User: A binder for the bacterial glycine cleavage system H protein faces a site where acidic side chains lie among hydrophobic ones and exposed backbone. Covering polar groups strips away their water, so how can an antibody Fv pay that cost?

The target is: MTDNTLPQDRSYTSEHIWLLEDDDGFIVGISDFAQAQLQEVVYVDMPAVGDMLEAGKEFGSVESMKSVNALFSPVSGKVAATNASLEDQPGLVNSDCYGQGWIVRLRKTDAPQTAPLLSAEEYQKFLGSLA

The starting Fv is: VH: EVQLVQSGAEVKKPGSSVKVSCKASGGTFSRKMISWVRQAPGQGLEWMGGIIPILGATNYAQKFQGRVTITADESTSTAYMELSSLRSEDTAVYYCARRGNKPNRYFIWGQGTLVTVSS VL: NFMLTQPHSVSESPGKTVTISCTRSSGSIRFTSKYWYQQRPGSAPTTVIYRGSSRPSGVPDRFSGSIDSSSNSASLTISGLKTEDEADYYCQSFDNDLKEWVFGGGTKLTVL

Predicted structure:
């Protein structure tokens, strides 16, 4: 079954952004639903390392020839890294959106502000409501 | 920072075609979309289309579909916009634009090319 | 299809604050990227806001961009107005249905 099983180790937003916490901070990317809606990704507008992102605010975009979708940060934080592979291989967003298609890493801050976060189960229910 | 330098002003007759060039320097060329935008005298900005040079992939605004052709030459880092079947209402300044070099991912504009269509 | 509607003109005195609206007629303004351009007479446009609220290097922090989802609009706010801010201002976003970049109609700012 290719039900686009959602990784259970991360949170999601209603703007189709996933947020994974690891030992060093946060990793951010787009869901399988979002990448499928875009089809072939040709460009990712990423912030600079050192930029401060604010929860719920646009920080970049994911673009195909026929679609441009804003990226909204799920959490406030300073950009620690961006995925350099997306400069030459933006299609990683399509082929491995939960892995090698990650977009930014953020440093943790004490008590970070977040956008409304959904568990994988809540996000799946949300996707079902988009009929 | 990338610079976009366009070809010079042109005067054309109705029914002819015009081909405007946009040379990029000071950065990478192949993977950045180059857009074309026009502005008739006293009017607003109007997106015409764009190209990603390495892919040769184009996207044209519906209004110009069938009359506009956008191409790119990677060896010279130059994009071209050709508009055919010119009419007087095609008199405008034509701009190219693309995102700047990392980390400045905002749009950088060429200086503009005035195309005058008159008999 | 959607339109981006801007007021045709706004005016305000030096030192004051002006806000220029950009209202999307259908579909949500939030989900596509938003950009603002300044164009002085006889010149090419220059970017003053991208990513909804980010400023290019060299653009003063008195320029700010914001989104109001309840009115389905983006706004450009210029505080501490200077006579050099007198220009035309355009918003831009992408129409995912039409698959095209769309500009607002433009706003002429007069600084009196």
């Amino acid at each position: 079954m290719t039900d686009n099983t959602l990784p259970q180790d991360r949170s999601y937003t209603s703007e189709h952004i996933w947020l994974l916490e690891d030992d060093d901070g946060f990793i951010v990317g787009i869901s399988d639903f979002a990448q499928a809606q875009l089809q072939e990704v040709v460009y990712v507008d990423m912030p600079a390392v050192g930029d401060m992102l604010e929860a719920g605010k646009e920080f970049g975009s994911v673009e195909s020839m026929k679609s441009v979708n804003a990226l909204f940060s799920p959490v406030s934080g300073k950009v620690a890294a961006t995925n350099a592979s997306l400069e030459d291989q933006p299609g990683l967003v399509n082929s491995d959106c939960y892995g090698q298609g990650w977009i930014v890493r953020l440093r943790k801050t004490d008590a970070p502000q977040t956008a409304p976060l959904l568990s994988a189960e809540e996000y799946q229910k949300f996707l079902g409501s988009l009929a | 920072e990338v610079q976009l330098v366009q070809s010079g002003a042109e005067v054309k007759k109705p029914g002819s075609s015009v081909k405007v060039s946009c040379k990029a320097s000071g950065g990478t060329f192949s993977r950045k979309m180059i857009s074309w935008v026009r502005q008739a005298p006293g009017q607003g900005l109007e997106w015409m289309g764009g190209i990603i040079p390495i892919l040769g992939a184009t996207n044209y605004a519906q209004k110009f579909q069938g009359r506009v052709t956008i191409t790119a030459d990677e060896s010279t880092s130059t994009a071209y916009m050709e508009l055919s079947s010119l009419r007087s209402e095609d008199t405008a300044v034509y701009y190219c634009a693309r995102r700047g070099n990392k980390p400045n991912r905002y749009f950088i504009w060429g200086q503009g090319t005035l195309v005058t269509v008159s008999s | 299809n959607f339109m981006l509607t801007q007021p045709h003109s706004v005016s305000e005195s030096p030192g004051k604050t002006v806000t220029i609206s950009c209202t999307r007629s259908s579909g949500s303004i939030r989900f596509t990227s938003k950009y603002w351009y300044q164009q002085r007479p006889g010149s090419a446009p220059t970017t003053v806001i991208y990513r909804g609220s980010s400023r290019p290097s060299g653009v003063p922090d008195r320029f700010s961009g914001s989104i109001d989802s309840s009115s389905n609009s983006a706004s450009l706010t210029i505080s501490g107005l200077k006579t050099e801010d007198e220009a035309d201002y355009y918003c831009q976003s992408f129409d995912n249905d039409l698959k095209e970049w769309v500009f607002g109609g433009g706003t002429k700012l007069t600084v009196l």

Expert: In general, by supplying new polar partners and fitting closely against the nonpolar surface. Every structure and binding outcome here is computed, not measured. Numbering runs sequentially along each chain, and each mutant is built on and compared with the template, the best design so far.

User: Describe how the light F31Q/Y35W mutant binds compared with the starting template.

Expert: It is predicted to bind more tightly. In CDR-L1, Gln31 gives up the packing of Phe31 against target Glu15 and Phe72 but keeps the backbone hydrogen bond to Ala70. Light Tyr35 only grazes target Glu63, and Trp35 has no steady partner. Light Thr32 gains contact with target Val68, though the contacts do not clearly explain the improvement. Both substitutions enter the template.

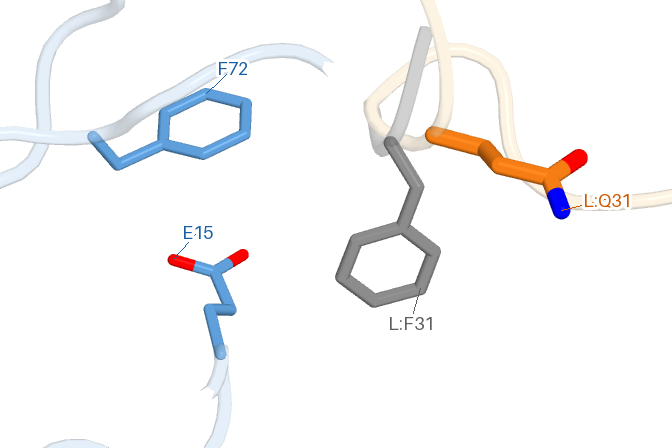
Light F31Q is shown with target Glu15 and Phe72, with the old side chain gray, the new one orange and target residues blue. Each close-up shows one of several predicted models, with close polar atoms joined by dashes; the text follows the consensus of the predictions, so the two can differ.

User: Does heavy T58A/R99N make the Fv a weaker binder?

Expert: Yes, far weaker in the prediction, so the template stays. Arg99 in CDR-H3 forms salt bridges with target Asp45 and Glu63, whereas Asn99 only hydrogen-bonds to Tyr43. In CDR-H2, Ala58 loses a marginal contact with target Met65, and heavy Met33 and Ile52 also lose their packing there. The missing charge is a plausible cause, but it is not tested alone.

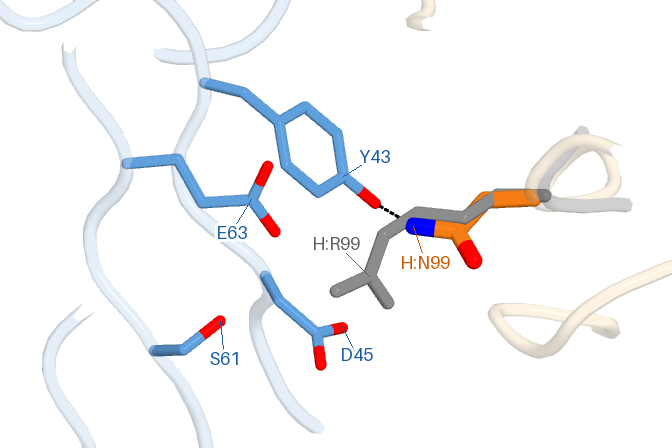
Heavy R99N is shown with target Tyr43, Asp45, Ser61 and Glu63.

User: Quick question: does light F94I improve binding?

Expert: No, predicted binding is much worse. Phe94 in CDR-L3 lies against target Lys66, Ser67 and Val68, while Ile94 reaches only Val68. The smaller, branched side chain probably cannot cover this stretch as a flat ring does. Some heavy-chain contacts also disappear.

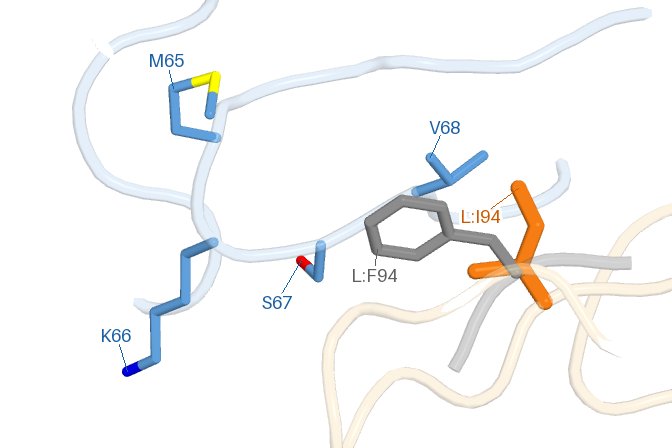
Light F94I is shown with target Met65 through Val68.

User: Report the expected outcome of light R30I/F94T relative to the template.

Expert: Binding is likely to be severely impaired. In the template, Arg30 in CDR-L1 pairs with target Glu15, hydrogen-bonds to the Gly56 backbone and rests on Phe72. The mutant lacks both that charge and the ring at light 94. It cannot be placed reliably on the target, so its contacts are unknown.

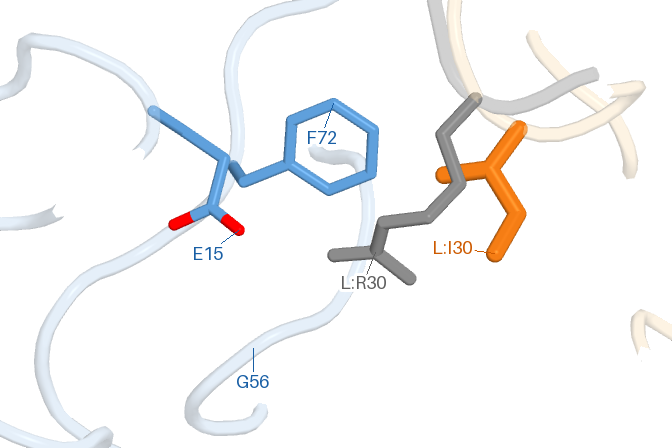
Light R30I is shown with target Glu15, Gly56 and Phe72.

User: How does light R30L/F94Y compare with the template?

Expert: It is modelled to bind far more weakly. Light Leu30 still meets target Phe72, but a hydrocarbon cannot replace arginine's polar bonds to Glu15 and Gly56. Light Tyr94 retains target Ser67 and Val68 while losing Lys66. Either substitution could be responsible.

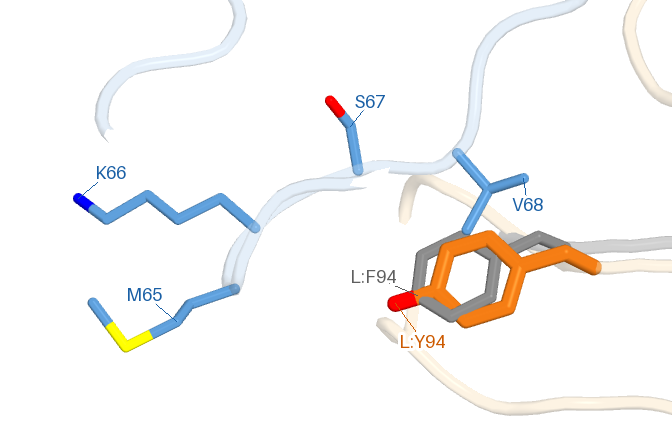
Light F94Y is shown with target Met65 through Val68.

User: Does light R30M/S33T weaken binding?

Expert: Yes, it is predicted to be weaker. In CDR-L1, Thr33 preserves the hydrogen bond that Ser33 makes to target Glu58. Light Met30 keeps target Phe72 but loses Glu15 and Gly56, which suggests that packing alone does not replace the arginine, although the threonine may contribute to the drop.

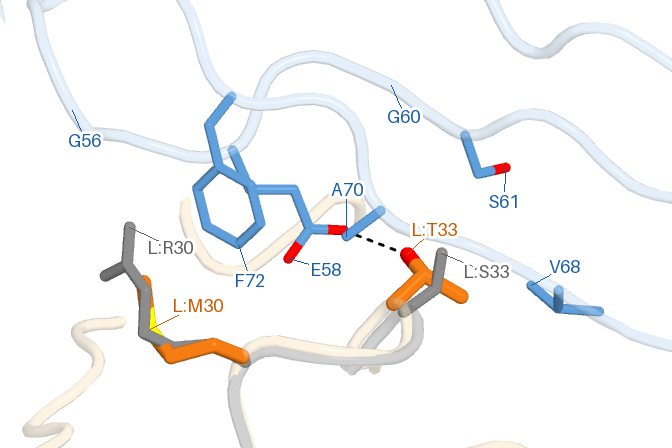
Light R30M/S33T is shown with target residues including Gly56, Glu58 and Phe72.

User: Does heavy R31Y make the Fv bind better?

Expert: No, computed binding is worse. Arg31 in CDR-H1 lies against target Asp88, forming a salt bridge with its side chain and a hydrogen bond with its backbone. Tyr31 retains only the packing. As this substitution comes alone, those polar bonds probably matter.

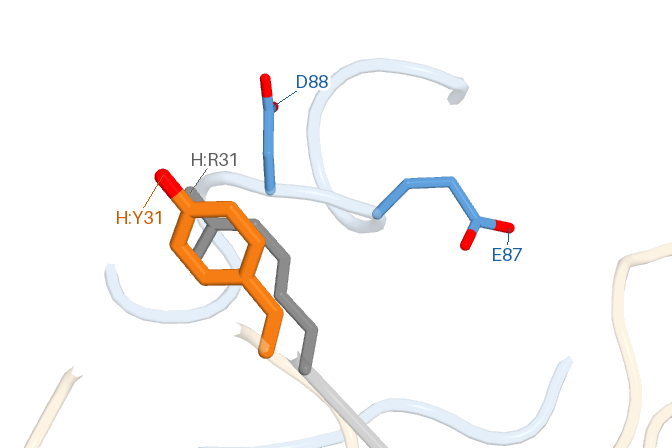
Heavy R31Y is shown with target Glu87 and Asp88.

User: What outcome is expected for heavy L55K with light F94W?

Expert: Binding is expected to be greatly impaired. In CDR-H2, Lys55 trades leucine's contact with target Val42 for a salt bridge to Glu40. Light Trp94 covers the same residues as phenylalanine, while heavy Arg31 loses its hydrogen bond to the target Asp88 backbone. These changes do not readily explain so large a drop.

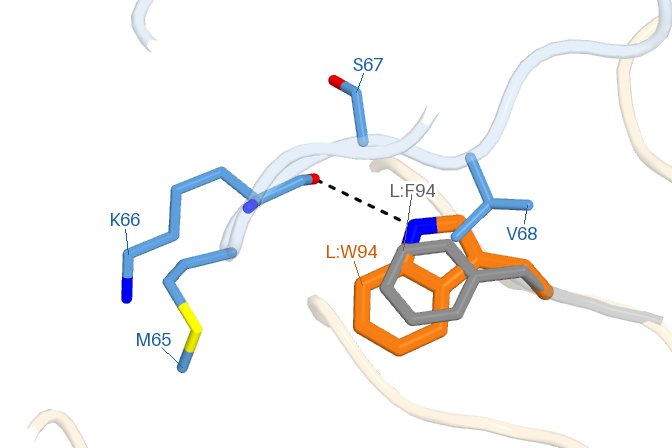
Light F94W is shown with target Met65 through Val68.

User: Describe how heavy R105L with light T32W binds relative to the template.

Expert: It is predicted to bind much more weakly. Arg105 in CDR-H3 hydrogen-bonds to target Tyr43 and the Met46 backbone and pairs with Glu87, none of which a leucine side chain can do. Tryptophan may also crowd the spot where light Thr32 meets target Val68. Both ideas are inferences, since no dependable bound arrangement emerges for the mutant.

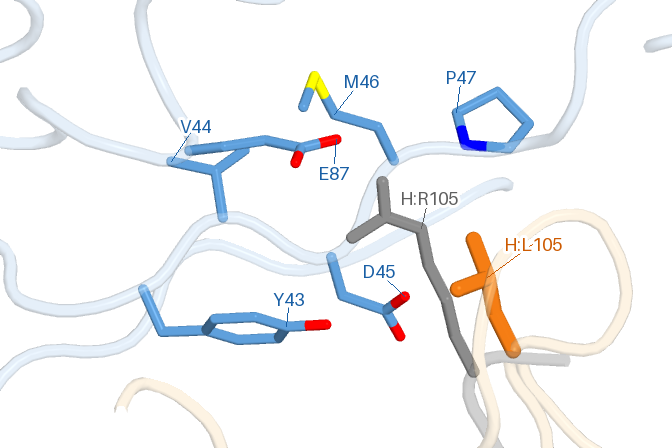
Heavy R105L is shown with target Tyr43 through Pro47 and Glu87.

User: Is heavy N59R/R99A a weaker binder?

Expert: Yes, by a wide predicted margin. In the template, Asn59 in CDR-H2 hydrogen-bonds to the target Met65 backbone, and heavy Arg99 pairs with target Asp45 and Glu63. The mutant's placement is too uncertain to read contacts from. Removing Arg99 again accompanies a large loss, though again alongside another substitution.

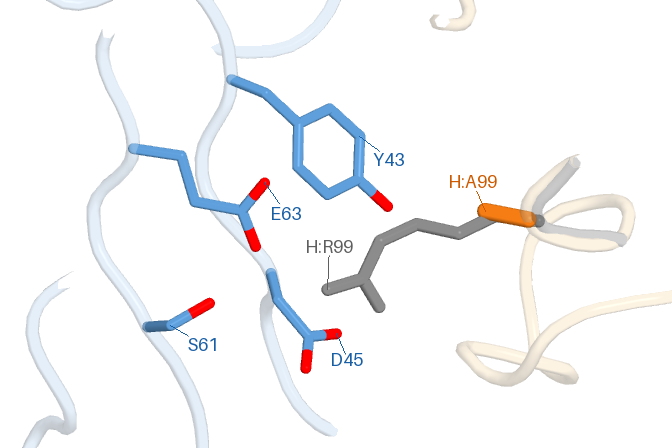
Heavy R99A, laid onto the earlier design's pose, is shown with target Tyr43, Asp45, Ser61 and Glu63.

User: Quick question: does light K99S improve binding?

Expert: Yes, predicted binding goes up. Lys99 in CDR-L3 sits against target Lys66, bringing like charges together. Ser99 keeps the contact and adds a hydrogen bond to that residue's backbone. The new bond and reduced repulsion may both help, and the substitution joins the template.

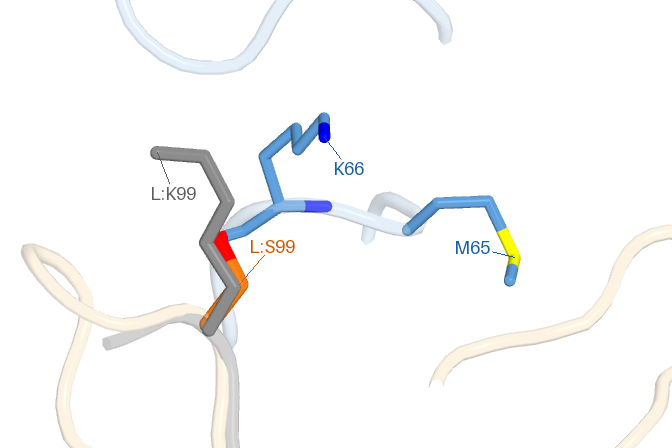
Light K99S is shown with target Met65 and Lys66.

User: Report the expected outcome of heavy R31Y with light R51W.

Expert: Binding is expected to fall far below the template's. Arg51 in CDR-L2 forms a salt bridge with target Asp45 and hydrogen-bonds to the Met46 and Phe59 backbone. Trp51 packs more broadly and hydrogen-bonds to Asp45, but loses the charge pairing and backbone bonds. Heavy Tyr31, already unfavorable alone, only skims target Asp88 and its surroundings, so the tryptophan's share is uncertain.

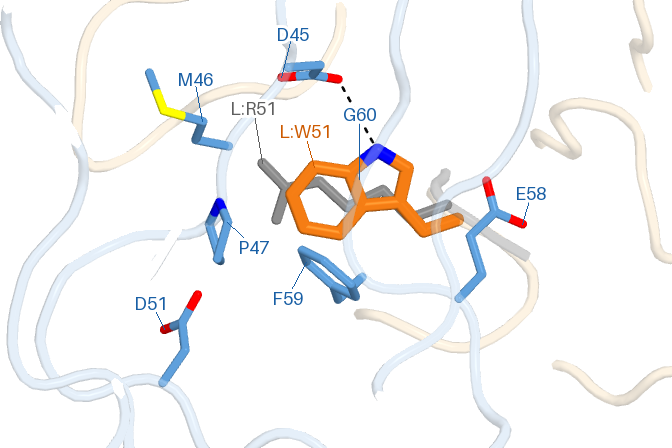
Light R51W is shown with target residues including Asp45, Met46, Glu58 and Phe59.

User: How does heavy K32R with light F94W compare?

Expert: It is modelled to bind about as well as the template, which stays. In CDR-H1, Arg32 rests on target Tyr43 as Lys32 does. Light Trp94 keeps the packing along target Lys66 to Val68 and adds a hydrogen bond to the Lys66 backbone. Tryptophan thus seems tolerable here, and its earlier poor showing may reflect heavy L55K or the different template.

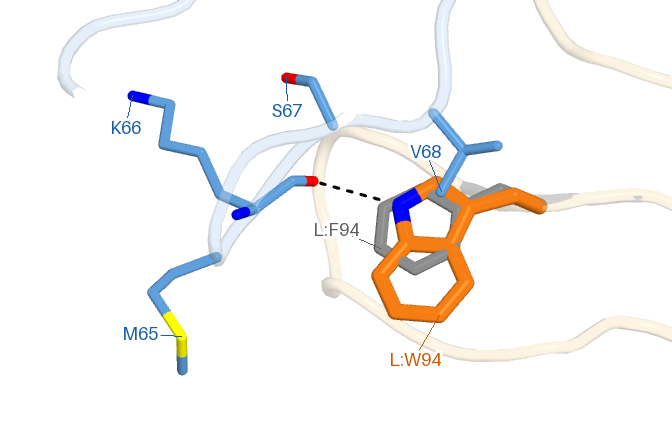
Light F94W is shown with target Met65 through Val68.

User: Does heavy L55I weaken binding?

Expert: No, predicted binding is essentially unchanged, and the template keeps leucine. Both side chains only brush target Val42 in this setting, so swapping these similar hydrophobic residues in CDR-H2 probably alters little.

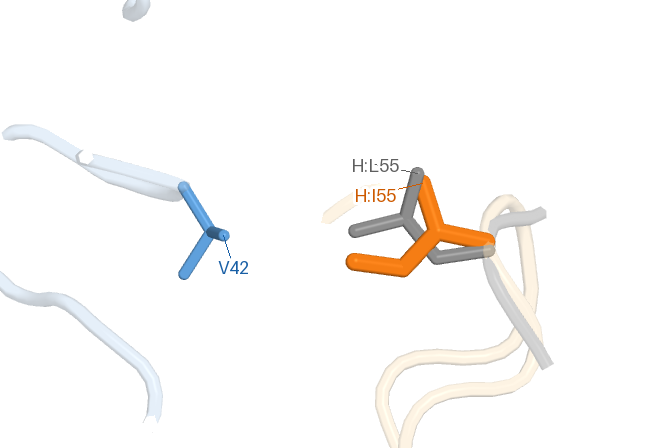
Heavy L55I is shown with target Val42.

User: Does light G52K make the Fv bind better?

Expert: No, it is predicted to bind far worse. Gly52 in CDR-L2 is just within reach of target Glu58, and Lys52 grazes Lys57 and Glu58 without forming a salt bridge. Elsewhere, heavy Arg31 loses its salt bridge to target Asp88, and light Arg30 its bond to target Gly56. The loop may need glycine's small size or flexibility, but the local contacts do not settle this.

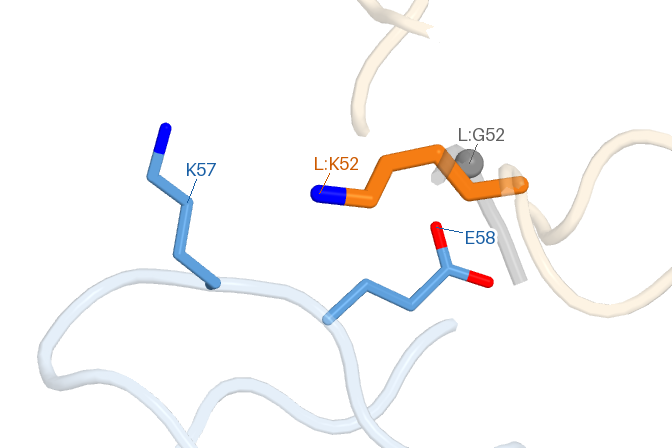
Light G52K is shown with target Lys57 and Glu58.

User: What outcome is expected for heavy I52L with light T32S?

Expert: Binding is expected to improve, and both substitutions enter the template. In CDR-H2, Leu52 covers target Val42 and Met65 as isoleucine does. In CDR-L1, Ser32 replaces threonine's packing against target Val68 with a hydrogen bond to its backbone, while light Ser33 loses its bond to target Glu58. The gain could come from the new bond, a better leucine fit or both.

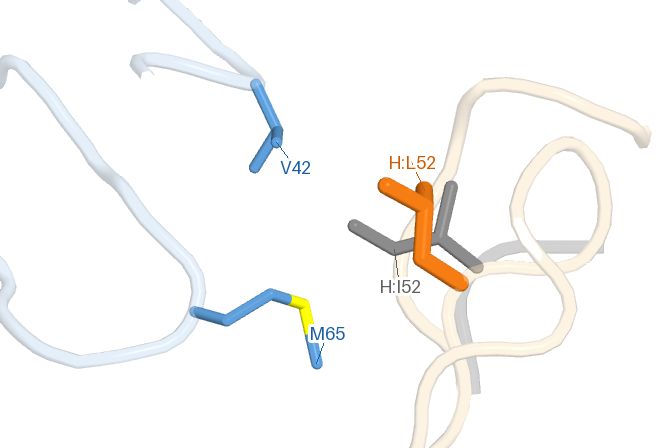
Heavy I52L is shown with target Val42 and Met65.

User: Describe how light R30Q/S33M binds compared with the template.

Expert: It binds far more weakly in the prediction and is not kept. Light Met33 settles against target Ser61 and Val68, which serine hardly reaches. Light Gln30, however, loses the salt bridge to target Glu15 and only skims Gly56 and Phe72, and light Gln31 loses its backbone bond to target Ala70. This again suggests a need for Arg30, though methionine's bulk may also disturb CDR-L1.

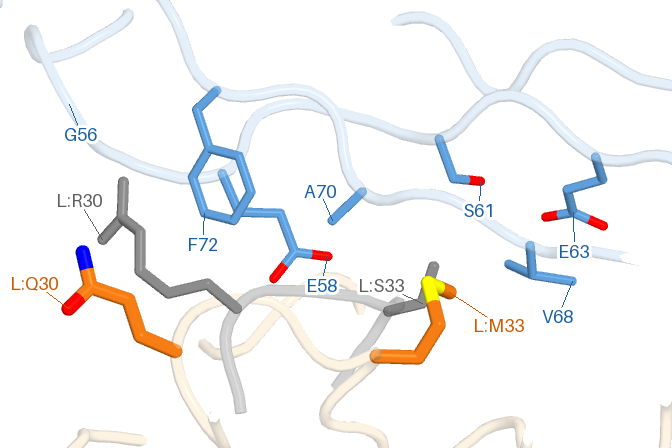
Light R30Q/S33M is shown with target residues including Gly56, Ser61, Val68, Ala70 and Phe72.

User: Which design is best overall?

Expert: The one carrying heavy I52L and light F31Q/T32S/Y35W/K99S. It is predicted to bind far better than the starting Fv, with a confidently modelled interface.

Its sequence is: VH: EVQLVQSGAEVKKPGSSVKVSCKASGGTFSRKMISWVRQAPGQGLEWMGGILPILGATNYAQKFQGRVTITADESTSTAYMELSSLRSEDTAVYYCARRGNKPNRYFIWGQGTLVTVSS VL: NFMLTQPHSVSESPGKTVTISCTRSSGSIRQSSKWWYQQRPGSAPTTVIYRGSSRPSGVPDRFSGSIDSSSNSASLTISGLKTEDEADYYCQSFDNDLSEWVFGGGTKLTVL

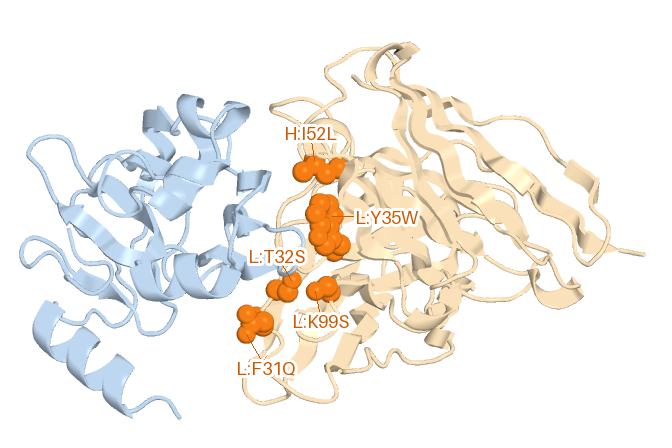
The final complex is shown with the target pale blue, the binder pale orange and side chains that differ from the start as orange spheres.

User: What does this target want from a binder?

Expert: The predictions favor arginines facing its acidic residues: heavy 31 at target Asp88, heavy 99 at Asp45 and Glu63, heavy 105 at Glu87, light 30 at Glu15, and light 51 at Asp45. Every mutant lacking one fares worse, although only heavy Arg31 is tested alone.

Along target Met65 to Val68, they favor an aromatic ring at light 94, with phenylalanine the best supported, and small hydrogen-bonding side chains that reach the backbone. Serine serves at light 99 and, less certainly, at light 32. Hydrophobic heavy Met33 and Leu52 cover target Met65, and light Trp101 covers target Val68.

They disfavor trading the charge pairs for more packing, putting a smaller branched residue at light 94, or replacing light Gly52 with lysine. Positive charge appears useful where it fits a particular acidic partner, and adding it nearby is no assurance of better predicted binding.